# Supplementary note: sequence changes in a minibinder against a *Pseudomonas* type III secretion protein

The target was a type III secretion protein from *Pseudomonas*, possibly a single domain of it. The binder was a 65-residue minibinder.

Target sequence: MTDALAWAQWWAFPWRTAHADWGNFSHEALYRSCHVAASATLGISPCLAPPLSITVLRLTQVSEQTLVRALALVDHISHSTAASFLPEGEQLWCRRFSKALPPNTLPLDDDAALQLLRLWVEPAIWQRLRLRFARQRVLELEKNERFFQDTRSRLDTLWQAVVWRITTLPGSDAPTDSNRLDTNDVMPPNT

Starting binder sequence: MFSFFEEFERLLERIGDDTLLLIVFVIFQEAMYEFRKKGLDVDDPEFREYFRSLFDIFKEEERKR

A model of the two together, with the target as the first chain:
């Protein structure tokens, strides 16, 4: 399946990769009235599918365990003193990467990584992407106001680097299907 | 009215994968809803350009099969 098709599929049926807390939805809810009802139940408004975002698409494809790892990396980059379950090599990577970013980017509350994700993506993307996380966690996050609008470039760099790392260096659940065409293209080039 | 929907239905009939059919159908419904909110319809150039990009995606998938 191409990335463009996977993006369209996710946009149409974001609940297929949803955290269990959002309910049990089958693809038989694809008939017109069932799809509208499922969308309304999940707080999803109809919206044109935006252009493919490779970084967001990868976040929709990775396992829940890998997604937890991604958020832990973002938390550690944002709070270099935060306790972390990350291996020491990953903590070192986070510290090195955070030096390329200003250390005090936002007044972050609880769940800094999820707050940064919500600030980074467009609202229509957030309505669908939030399904990847526990429902209560999302509802608590959404009580907060969104402040900063001019950190977009920094957030692009942050999420692209983290997603690249979780998809090219093994945890247990790297995406498997789309990267089986060429097995020797694992390493990024040094520019 | 009849020409755009007729072409769209013919594309759906040519797609042999039920999953692709369902994706196309849902995205079409969401696009129709968005354009109706703006008071636009299937004859609008923005609507046609949006769907042309989707058709290209599905045509490319069929060539790979």
């Amino acid at each position: 399946m191409t990335d463009a098709l996977a993006w369209a599929q996710w946009w149409a049926f974001p609940w297929r990769t949803a955290h269990a807390d959002w309910g049990n939805f089958s693809h038989e809810a694809l008939y017109r009235s069932c799809h509208v009802a499922a969308s309304a139940t999940l707080g999803i408004s109809p919206c044109l599918a935006p252009p493919l975002s490779i970084t967001v698409l990868r976040l929709t494809q990775v396992s829940e365990q890998t997604l937890v790892r991604a958020l832990a990396l973002v938390d550690h980059i944002s709070h270099s003193t935060a306790a972390s379950f990350l291996p020491e090599g990953e903590q070192l990577w986070c510290r090195r990467f955070s030096k390329a970013l200003p250390p005090n980017t936002l007044p972050l509350d609880d769940d800094a990584a999820l707050q940064l994700l919500r600030l980074w993506v467009e609202p229509a993307i957030w309505q669908r992407l939030r399904l990847r996380f526990a429902r209560q966690r999302v509802l608590e996050l959404e009580k907060n106001e969104r402040f900063f609008q001019d950190t977009r470039s920094r957030l692009d760099t942050l999420w692209q680097a983290v997603v690249w790392r979780i998809t090219t260096l093994p945890g247990s659940d790297a995406p498997t299907d789309s990267n089986r065409l060429d097995t020797n293209d694992v390493m990024p080039p040094n520019t | 009215m009849f020409s755009f929907f007729e072409e769209f239905e013919r594309l759906l009939e040519r797609i042999g994968d039920d999953t692709l059919l369902l994706i196309v159908f849902v995205i079409f419904q969401e696009a129709m809803y968005e354009f109706r909110k703006k008071g636009l319809d299937v004859d609008d150039p923005e609507f046609r350009e949006y769907f042309r990009s989707l058709f290209d995606i599905f045509k490319e998938e069929e060539r790979k099969r």

## The site on the target

Type III secretion systems are the needle-like machines with which many Gram-negative bacteria deliver proteins into host cells. The site considered here combined helical and loop residues of the target. The helical part comprised Ala4, Leu5, Ala8, Gln9, Trp11, Ala12, Arg16, Arg32, Ser33, His35, Val36 and Arg128. The loop part comprised Met1, Thr2, Phe13, Pro46, Cys47, Leu48 and Ala49. The surface was therefore largely nonpolar, with several basic side chains.

Nothing here was measured: the structures were computed, and each effect reflects how a structure prediction model scored the interface. Each step was compared with the parent sequence, meaning the best-scoring sequence up to that point.

## Binder helices 2 and 3: Glu34, Glu61 and Ile57

The first step introduced Glu34→Asn in helix 2. As a result of this mutation, predicted affinity decreased, and the parent sequence was kept. The model could not place the starting binder reliably on the target, with or without the mutation, so no contact could be assigned to either side chain. Asn is shorter than Glu and uncharged, which may have mattered, but the structures could not show how.

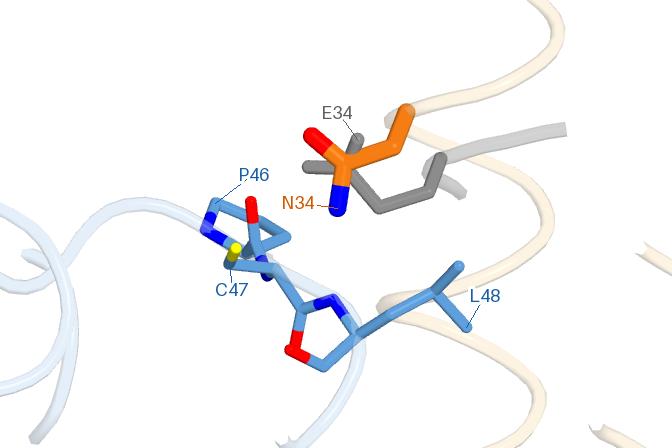
Close-up of Glu34→Asn with target residues Pro46, Cys47 and Leu48; the old side chain is gray, the new one orange and the target's residues blue. Each close-up shows one of several predicted models, with close polar atoms joined by dashes; the discussion ignores those that don't recur across predictions.

The next step was Glu61→Asp in helix 3. There was reason to expect that this mutation made binding to the target weaker, and it was not retained. Both side chains carry a negative charge, so the change was mainly one of length. A shorter reach is a possible reason for the loss, though neither model gave a dependable view of the contacts.

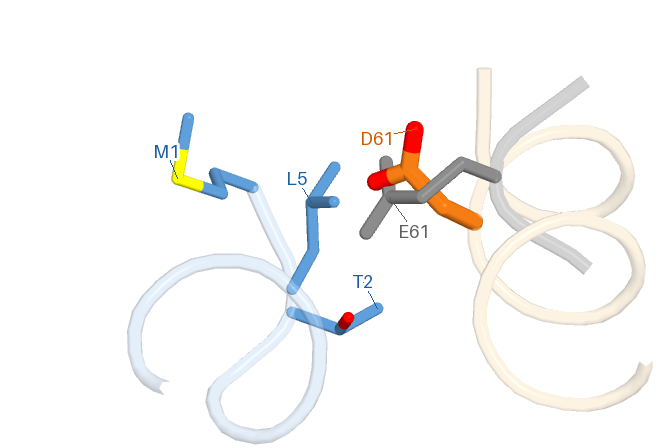
Close-up of Glu61→Asp with target residues Met1, Thr2 and Leu5.

Ile57→Glu, also in helix 3, followed. With it introduced, the predicted verdict for binding was impairment, and the parent sequence stood. The mutation exchanged a greasy side chain for a charged one, a poor match if this position faces a nonpolar surface. That remained an inference, since the binder's placement was still uncertain before and after.

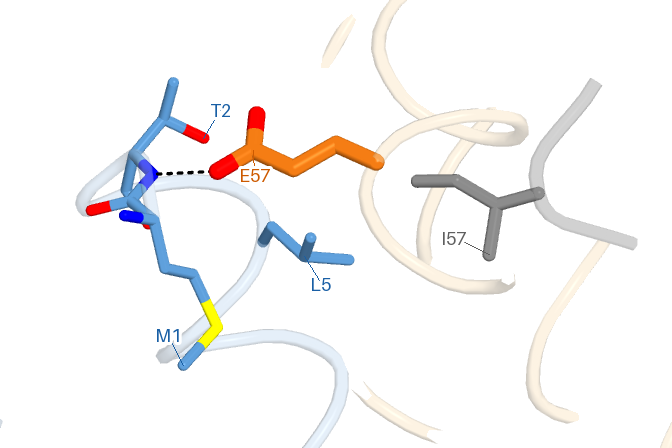
Close-up of Ile57→Glu, with the old binder laid onto the new pose and target residues Met1, Thr2 and Leu5 drawn.

## The middle of helix 2: Ile23, Val26 and Leu22

In the next step, Ile23→Trp rendered the binder less potent, by prediction, at binding the target. The mutation was dropped. Trp is much larger than Ile and may have been difficult to accommodate within helix 2. No trustworthy contacts were available for either residue to test this idea.

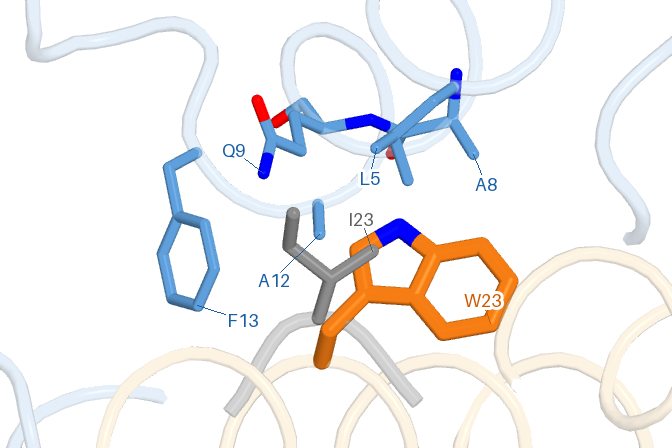
Close-up of Ile23→Trp with target residues Leu5, Ala8, Gln9, Ala12 and Phe13.

Two mutations were then combined: Val26→Asn in helix 2 and Tyr50→Phe in helix 3. The complex between the target and this double variant was predicted to bind less tightly than the parent sequence, which was kept. The first change put a polar group in place of a nonpolar one, and the second removed a hydroxyl. Either could have been responsible; the step did not separate them, and the unsettled models offered no contacts as a guide.

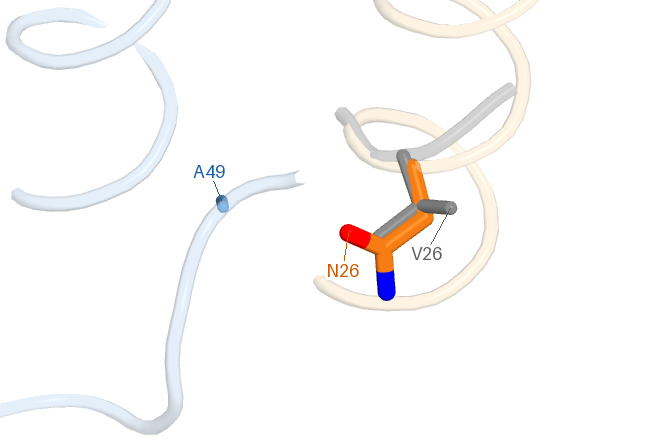
Close-up of Val26→Asn, with the old binder laid onto the new pose and target residue Ala49 drawn.

Leu22→Ile in helix 2 was scored next. The predicted verdict was a loss, and the mutation was not carried forward. The two side chains are equally greasy and differ only in shape, so a change in local fit is the simplest inference. Where either one sat against the target could not be established.

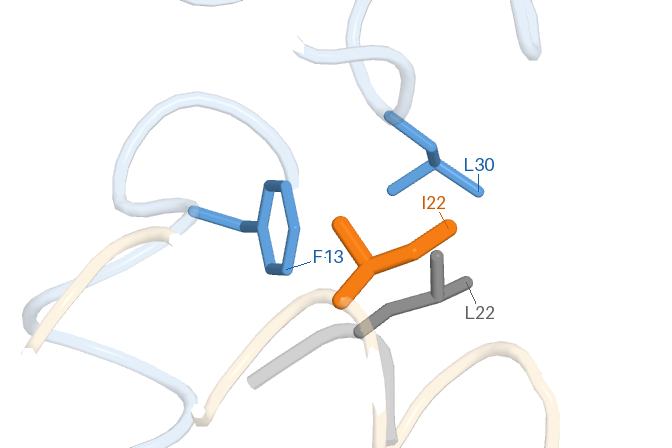
Close-up of Leu22→Ile with target residues Phe13 and Leu30.

## The end of helix 2 and the face of helix 3

Glu34 was revisited with Glu34→Met, paired with Arg36→Val, both in helix 2. As a result of the two mutations, computed affinity decreased, and the parent sequence was retained. Together they replaced one negative and one positive charge with nonpolar groups. Neither could be blamed individually, and the binder still had no reliable placement from which to read contacts.

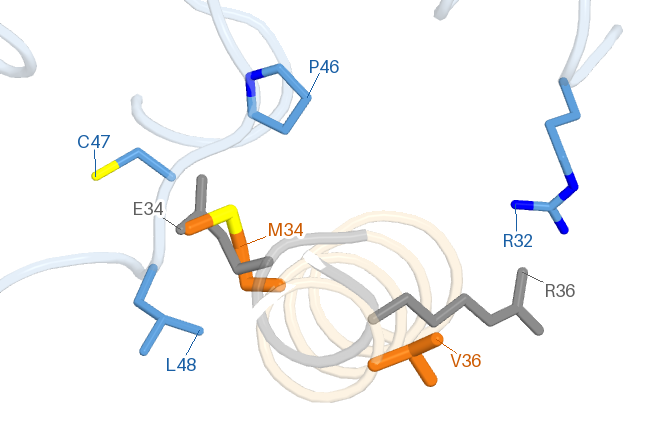
Close-up of Glu34→Met and Arg36→Val with target residues Arg32, Pro46, Cys47 and Leu48.

The next step was Asp56→Asn in helix 3. There was reason to expect that this mutation made binding to the target stronger, and it became part of the parent sequence. The model now placed the binder well enough for contacts to be read, yet Asn56 itself had no lasting contact with the target. The mutation removed a negative charge, but the contacts did not explain the gain.

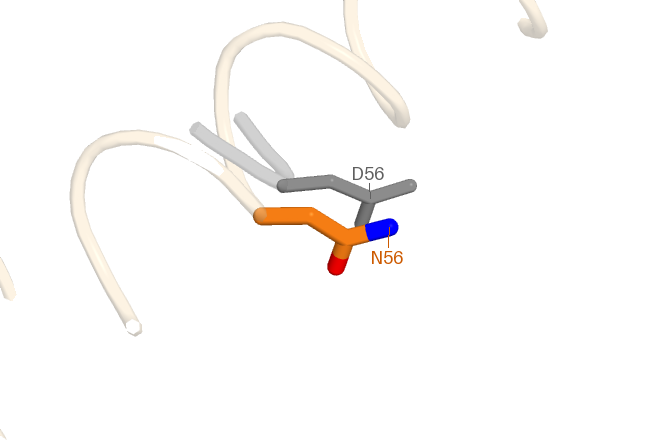
Close-up of Asp56→Asn, with no target residue close enough to be drawn.

Tyr50→His in helix 3 was tried in this new background. If it was introduced, the predicted verdict for binding was severe impairment, so Tyr50 was kept. In the parent sequence Tyr50 lay against Leu48 of the target loop. With His50 the model lost its settled placement altogether. The smaller, more polar ring of His was probably a poorer partner for the greasy Leu48.

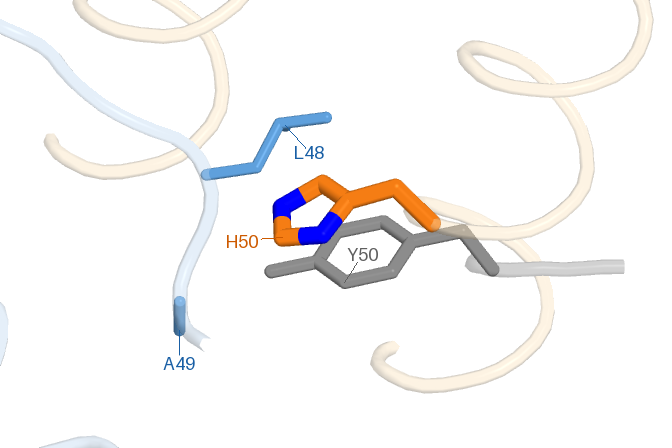
Close-up of Tyr50→His with target residues Leu48 and Ala49.

## The target loop, the binder loop and Val26

Glu34→Tyr came next. It rendered the binder more potent, by prediction, at binding the target, and was carried forward. Glu34 had rested against Cys47 and Leu48 of the target, and Tyr34 touched the same two residues. An aromatic ring plausibly suits this patch better than a charged group does. Elsewhere, the binder's Tyr33 gained contact with Val36 of the target, while its Phe25 lost contact with Arg32.

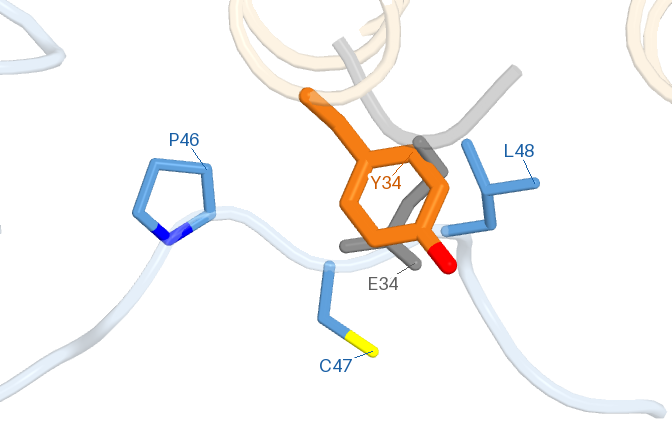
Close-up of Glu34→Tyr with target residues Pro46, Cys47 and Leu48.

Val42→Lys altered the binder's loop between helices 2 and 3. The complex with this variant was predicted to bind less tightly than the parent sequence, and Val42 was kept. Neither side chain made a stable contact with the target. The new contact between the binder's Tyr33 and Val36 of the target disappeared, but why a change in the loop should have had this effect was not evident from the model.

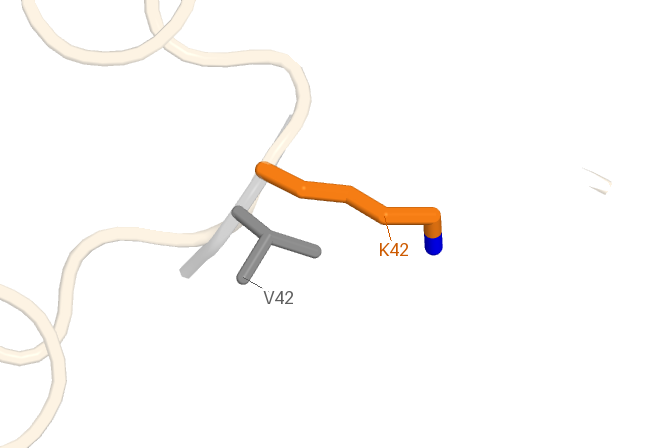
Close-up of Val42→Lys, with the old binder laid onto the new pose and no target residue close enough to be drawn.

Val26→Ala in helix 2 was then scored on its own. The predicted verdict was a loss, leaving the parent sequence unchanged. Val26 had touched Ala12, Phe13 and His35 of the target; Ala26 kept the latter two but no longer met Ala12. The smaller side chain probably filled less of the space between the helices.

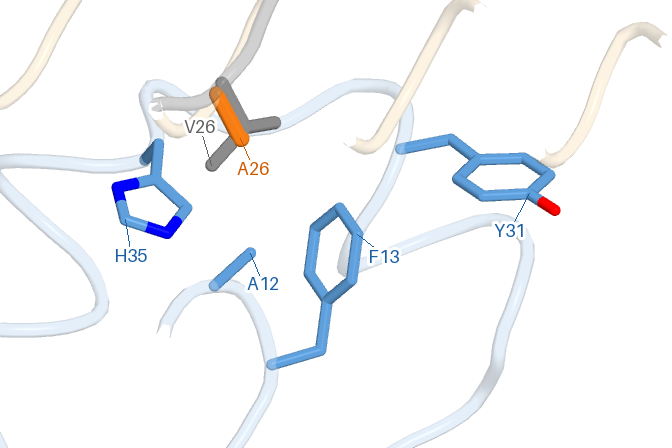
Close-up of Val26→Ala with target residues Ala12, Phe13, Tyr31 and His35.

## Against the target's first helix: positions 27, 57 and 58

The following step was Ile27→Tyr in helix 2. As a result, predicted affinity increased greatly, and Tyr27 joined the parent sequence. Ile27 had contacted Ala8 of the target; Tyr27 held that contact and added Ala49. The longer aromatic side chain probably bridged helix and loop where Ile could not. This outweighed two lost contacts, Phe35 with Leu48 and Tyr50 with Ala49.

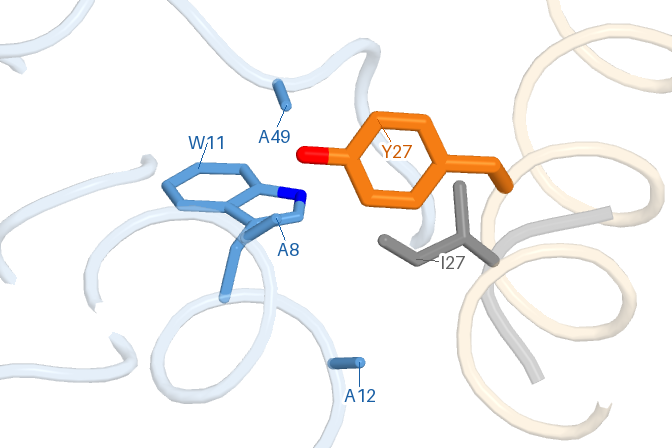
Close-up of Ile27→Tyr with target residues Ala8, Trp11, Ala12 and Ala49.

Ile57→Leu returned to helix 3. There was reason to expect that this mutation made binding to the target much weaker, and Ile57 was retained. Ile57 had lain against Ala4 and Leu5, whereas Leu57 reached only Ala4. Leu is as greasy as Ile, so the difference probably lay in side-chain shape. Glu61 gained a hydrogen bond to Thr2, but Tyr50 lost one to the backbone of Ala49.

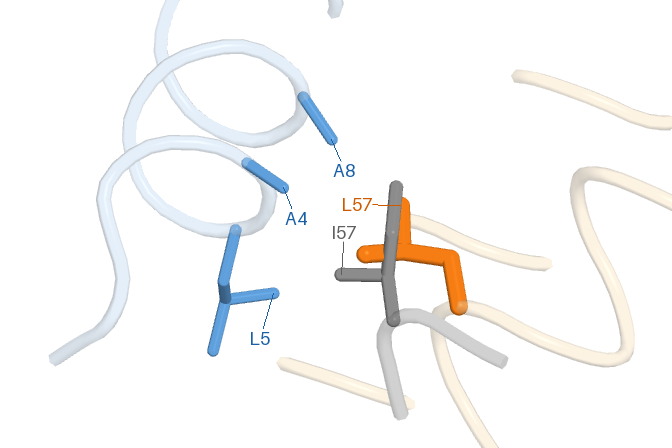
Close-up of Ile57→Leu with target residues Ala4, Leu5 and Ala8.

The neighbouring mutation Phe58→Trp was examined next. With it introduced, the predicted verdict for binding was again strong impairment, and the parent sequence was kept. Phe58 had been seated on Leu5 of the target; Trp58 made only a marginal contact with Ala8. The binder's Leu20 and Ile57 also came away from Leu5. The larger ring system probably did not fit here, and a new hydrogen bond from Glu61 to Thr2 did not compensate.

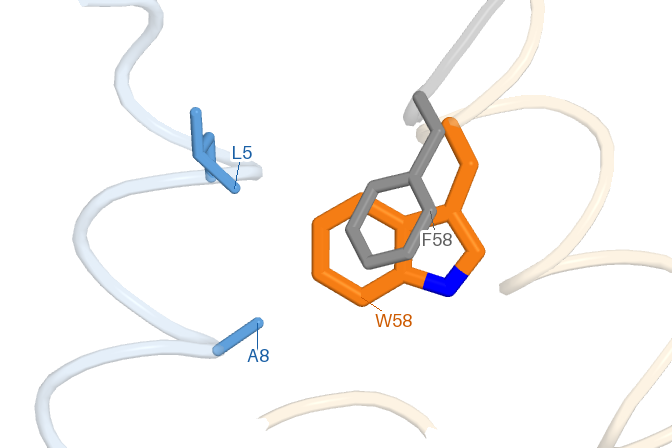
Close-up of Phe58→Trp with target residues Leu5 and Ala8.

## The two ends of helix 2, and helix 1

Thr19→Glu and Leu22→Ala, both near the start of helix 2, were introduced together. They rendered the binder more potent, by prediction, at binding the target, and both were carried forward. Thr19 had touched Gln9; Glu19 formed a hydrogen bond with Gln9 and a salt bridge with Arg16, and also lay against Phe13. Leu22 had met Phe13 and Arg32, of which Ala22 kept only Phe13. The new charge pairing is a plausible source of the gain, but the two mutations were never tested apart. Ile23 also gained contact with Ala12, and Phe35 with Leu48.

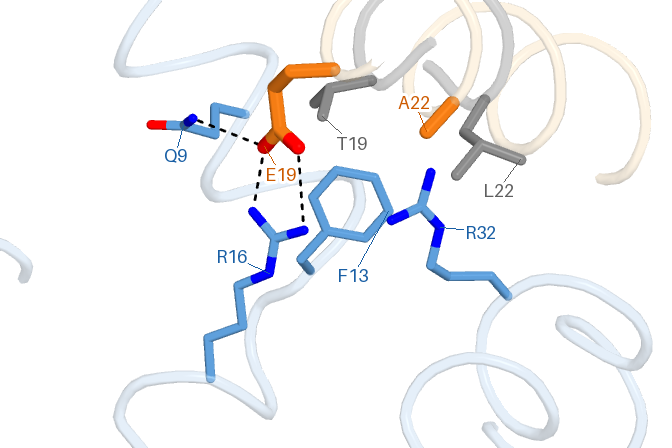
Close-up of Thr19→Glu and Leu22→Ala with target residues Gln9, Phe13, Arg16 and Arg32.

Tyr33→Ala and Phe35→Met, towards the other end of helix 2, formed another pair. The complex with this double variant was predicted to bind less tightly than the parent sequence, which was kept. Ala33 still touched Pro46 and also met Val36, but Met35 lost the contact Phe35 had made with Leu48. Glu30 exchanged its hydrogen bond with His35 for one to the backbone of Cys47. Loss of aromatic surface is a reasonable inference, without showing which mutation cost more.

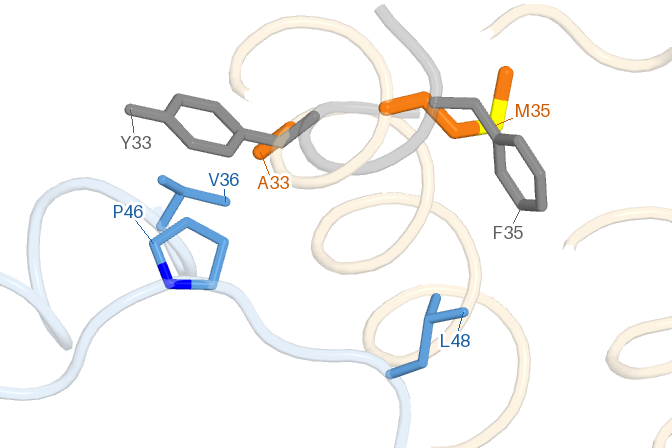
Close-up of Tyr33→Ala and Phe35→Met with target residues Val36, Pro46 and Leu48.

Arg14→Leu in helix 1 was also scored. The predicted verdict was a large loss, and Arg14 was kept. Neither side chain had a steady contact with the target, so any effect was indirect. Ile57 lost its contact with Leu5, and Lys64 its contact with Thr2, while Glu61 gained a hydrogen bond to Thr2. The contacts did not show why a change in helix 1 should have led to this.

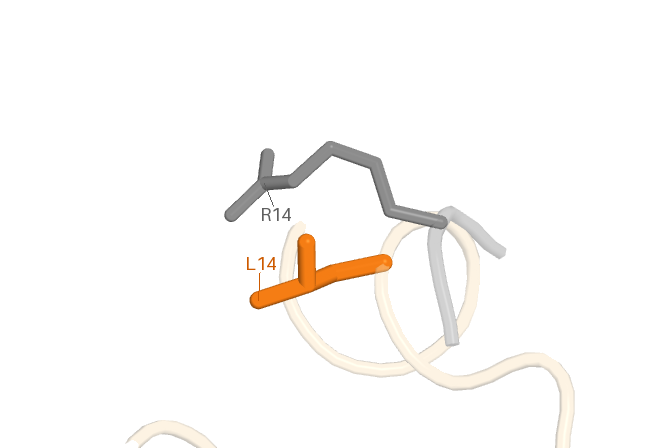
Close-up of Arg14→Leu, with the old binder laid onto the new pose and no target residue close enough to be drawn.

## The final design

The best sequence overall was the parent of that step. It carried Thr19→Glu, Leu22→Ala, Ile27→Tyr, Glu34→Tyr and Asp56→Asn, and was predicted to bind far better than the starting design, through an interface the model placed with confidence.

Final binder sequence: MFSFFEEFERLLERIGDDELLAIVFVYFQEAMYYFRKKGLDVDDPEFREYFRSLFNIFKEEERKR

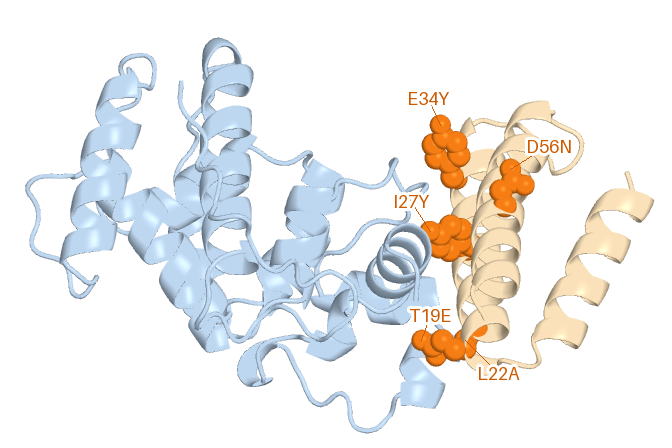
The whole final complex, with the target in pale blue, the binder in pale orange and the side chains that differ from the start shown as orange spheres.

## What this target wants from a binder

The predictions favored a binder that laid helix 2 along the site and braced it with helix 3. On helix 2, position 27 called for a large aromatic: Tyr, touching Ala8 and Ala49, brought the clearest gain from a single mutation. Position 34 favored Tyr against Leu48; Asn did worse, as did Met, though Met was tested only alongside another change. Position 26 favored Val, against Ala12 and His35. Tyr33 and Phe35 appeared worth keeping as aromatics beside Pro46 and Leu48, although they were altered only together.

Charge was useful where it had a partner. Glu19 met Gln9 and Arg16, with the caveat that it arrived together with Ala22. Glu30, never mutated, paired with Arg128 and formed hydrogen bonds with Trp11 and His35.

On helix 3, the predictions favored Tyr50 against Leu48 and Ala49, Ile57 against Ala4 and Leu5, and Phe58 against Leu5. These positions tolerated little: His50, Leu57 and Trp58 were each predicted to be much worse, even though Leu and Trp are themselves nonpolar.

What to avoid follows from this: charge at position 57, extra bulk at position 58, and trimming at position 26. A new hydrogen bond from Glu61 to Thr2 should not be taken as a sign of success, since it appeared in three variants that were all predicted to be far weaker. Finally, positions without target contacts still deserve care. Arg14 and Val42 were best left alone and Asn56 was favored over Asp, for reasons the contacts did not reveal.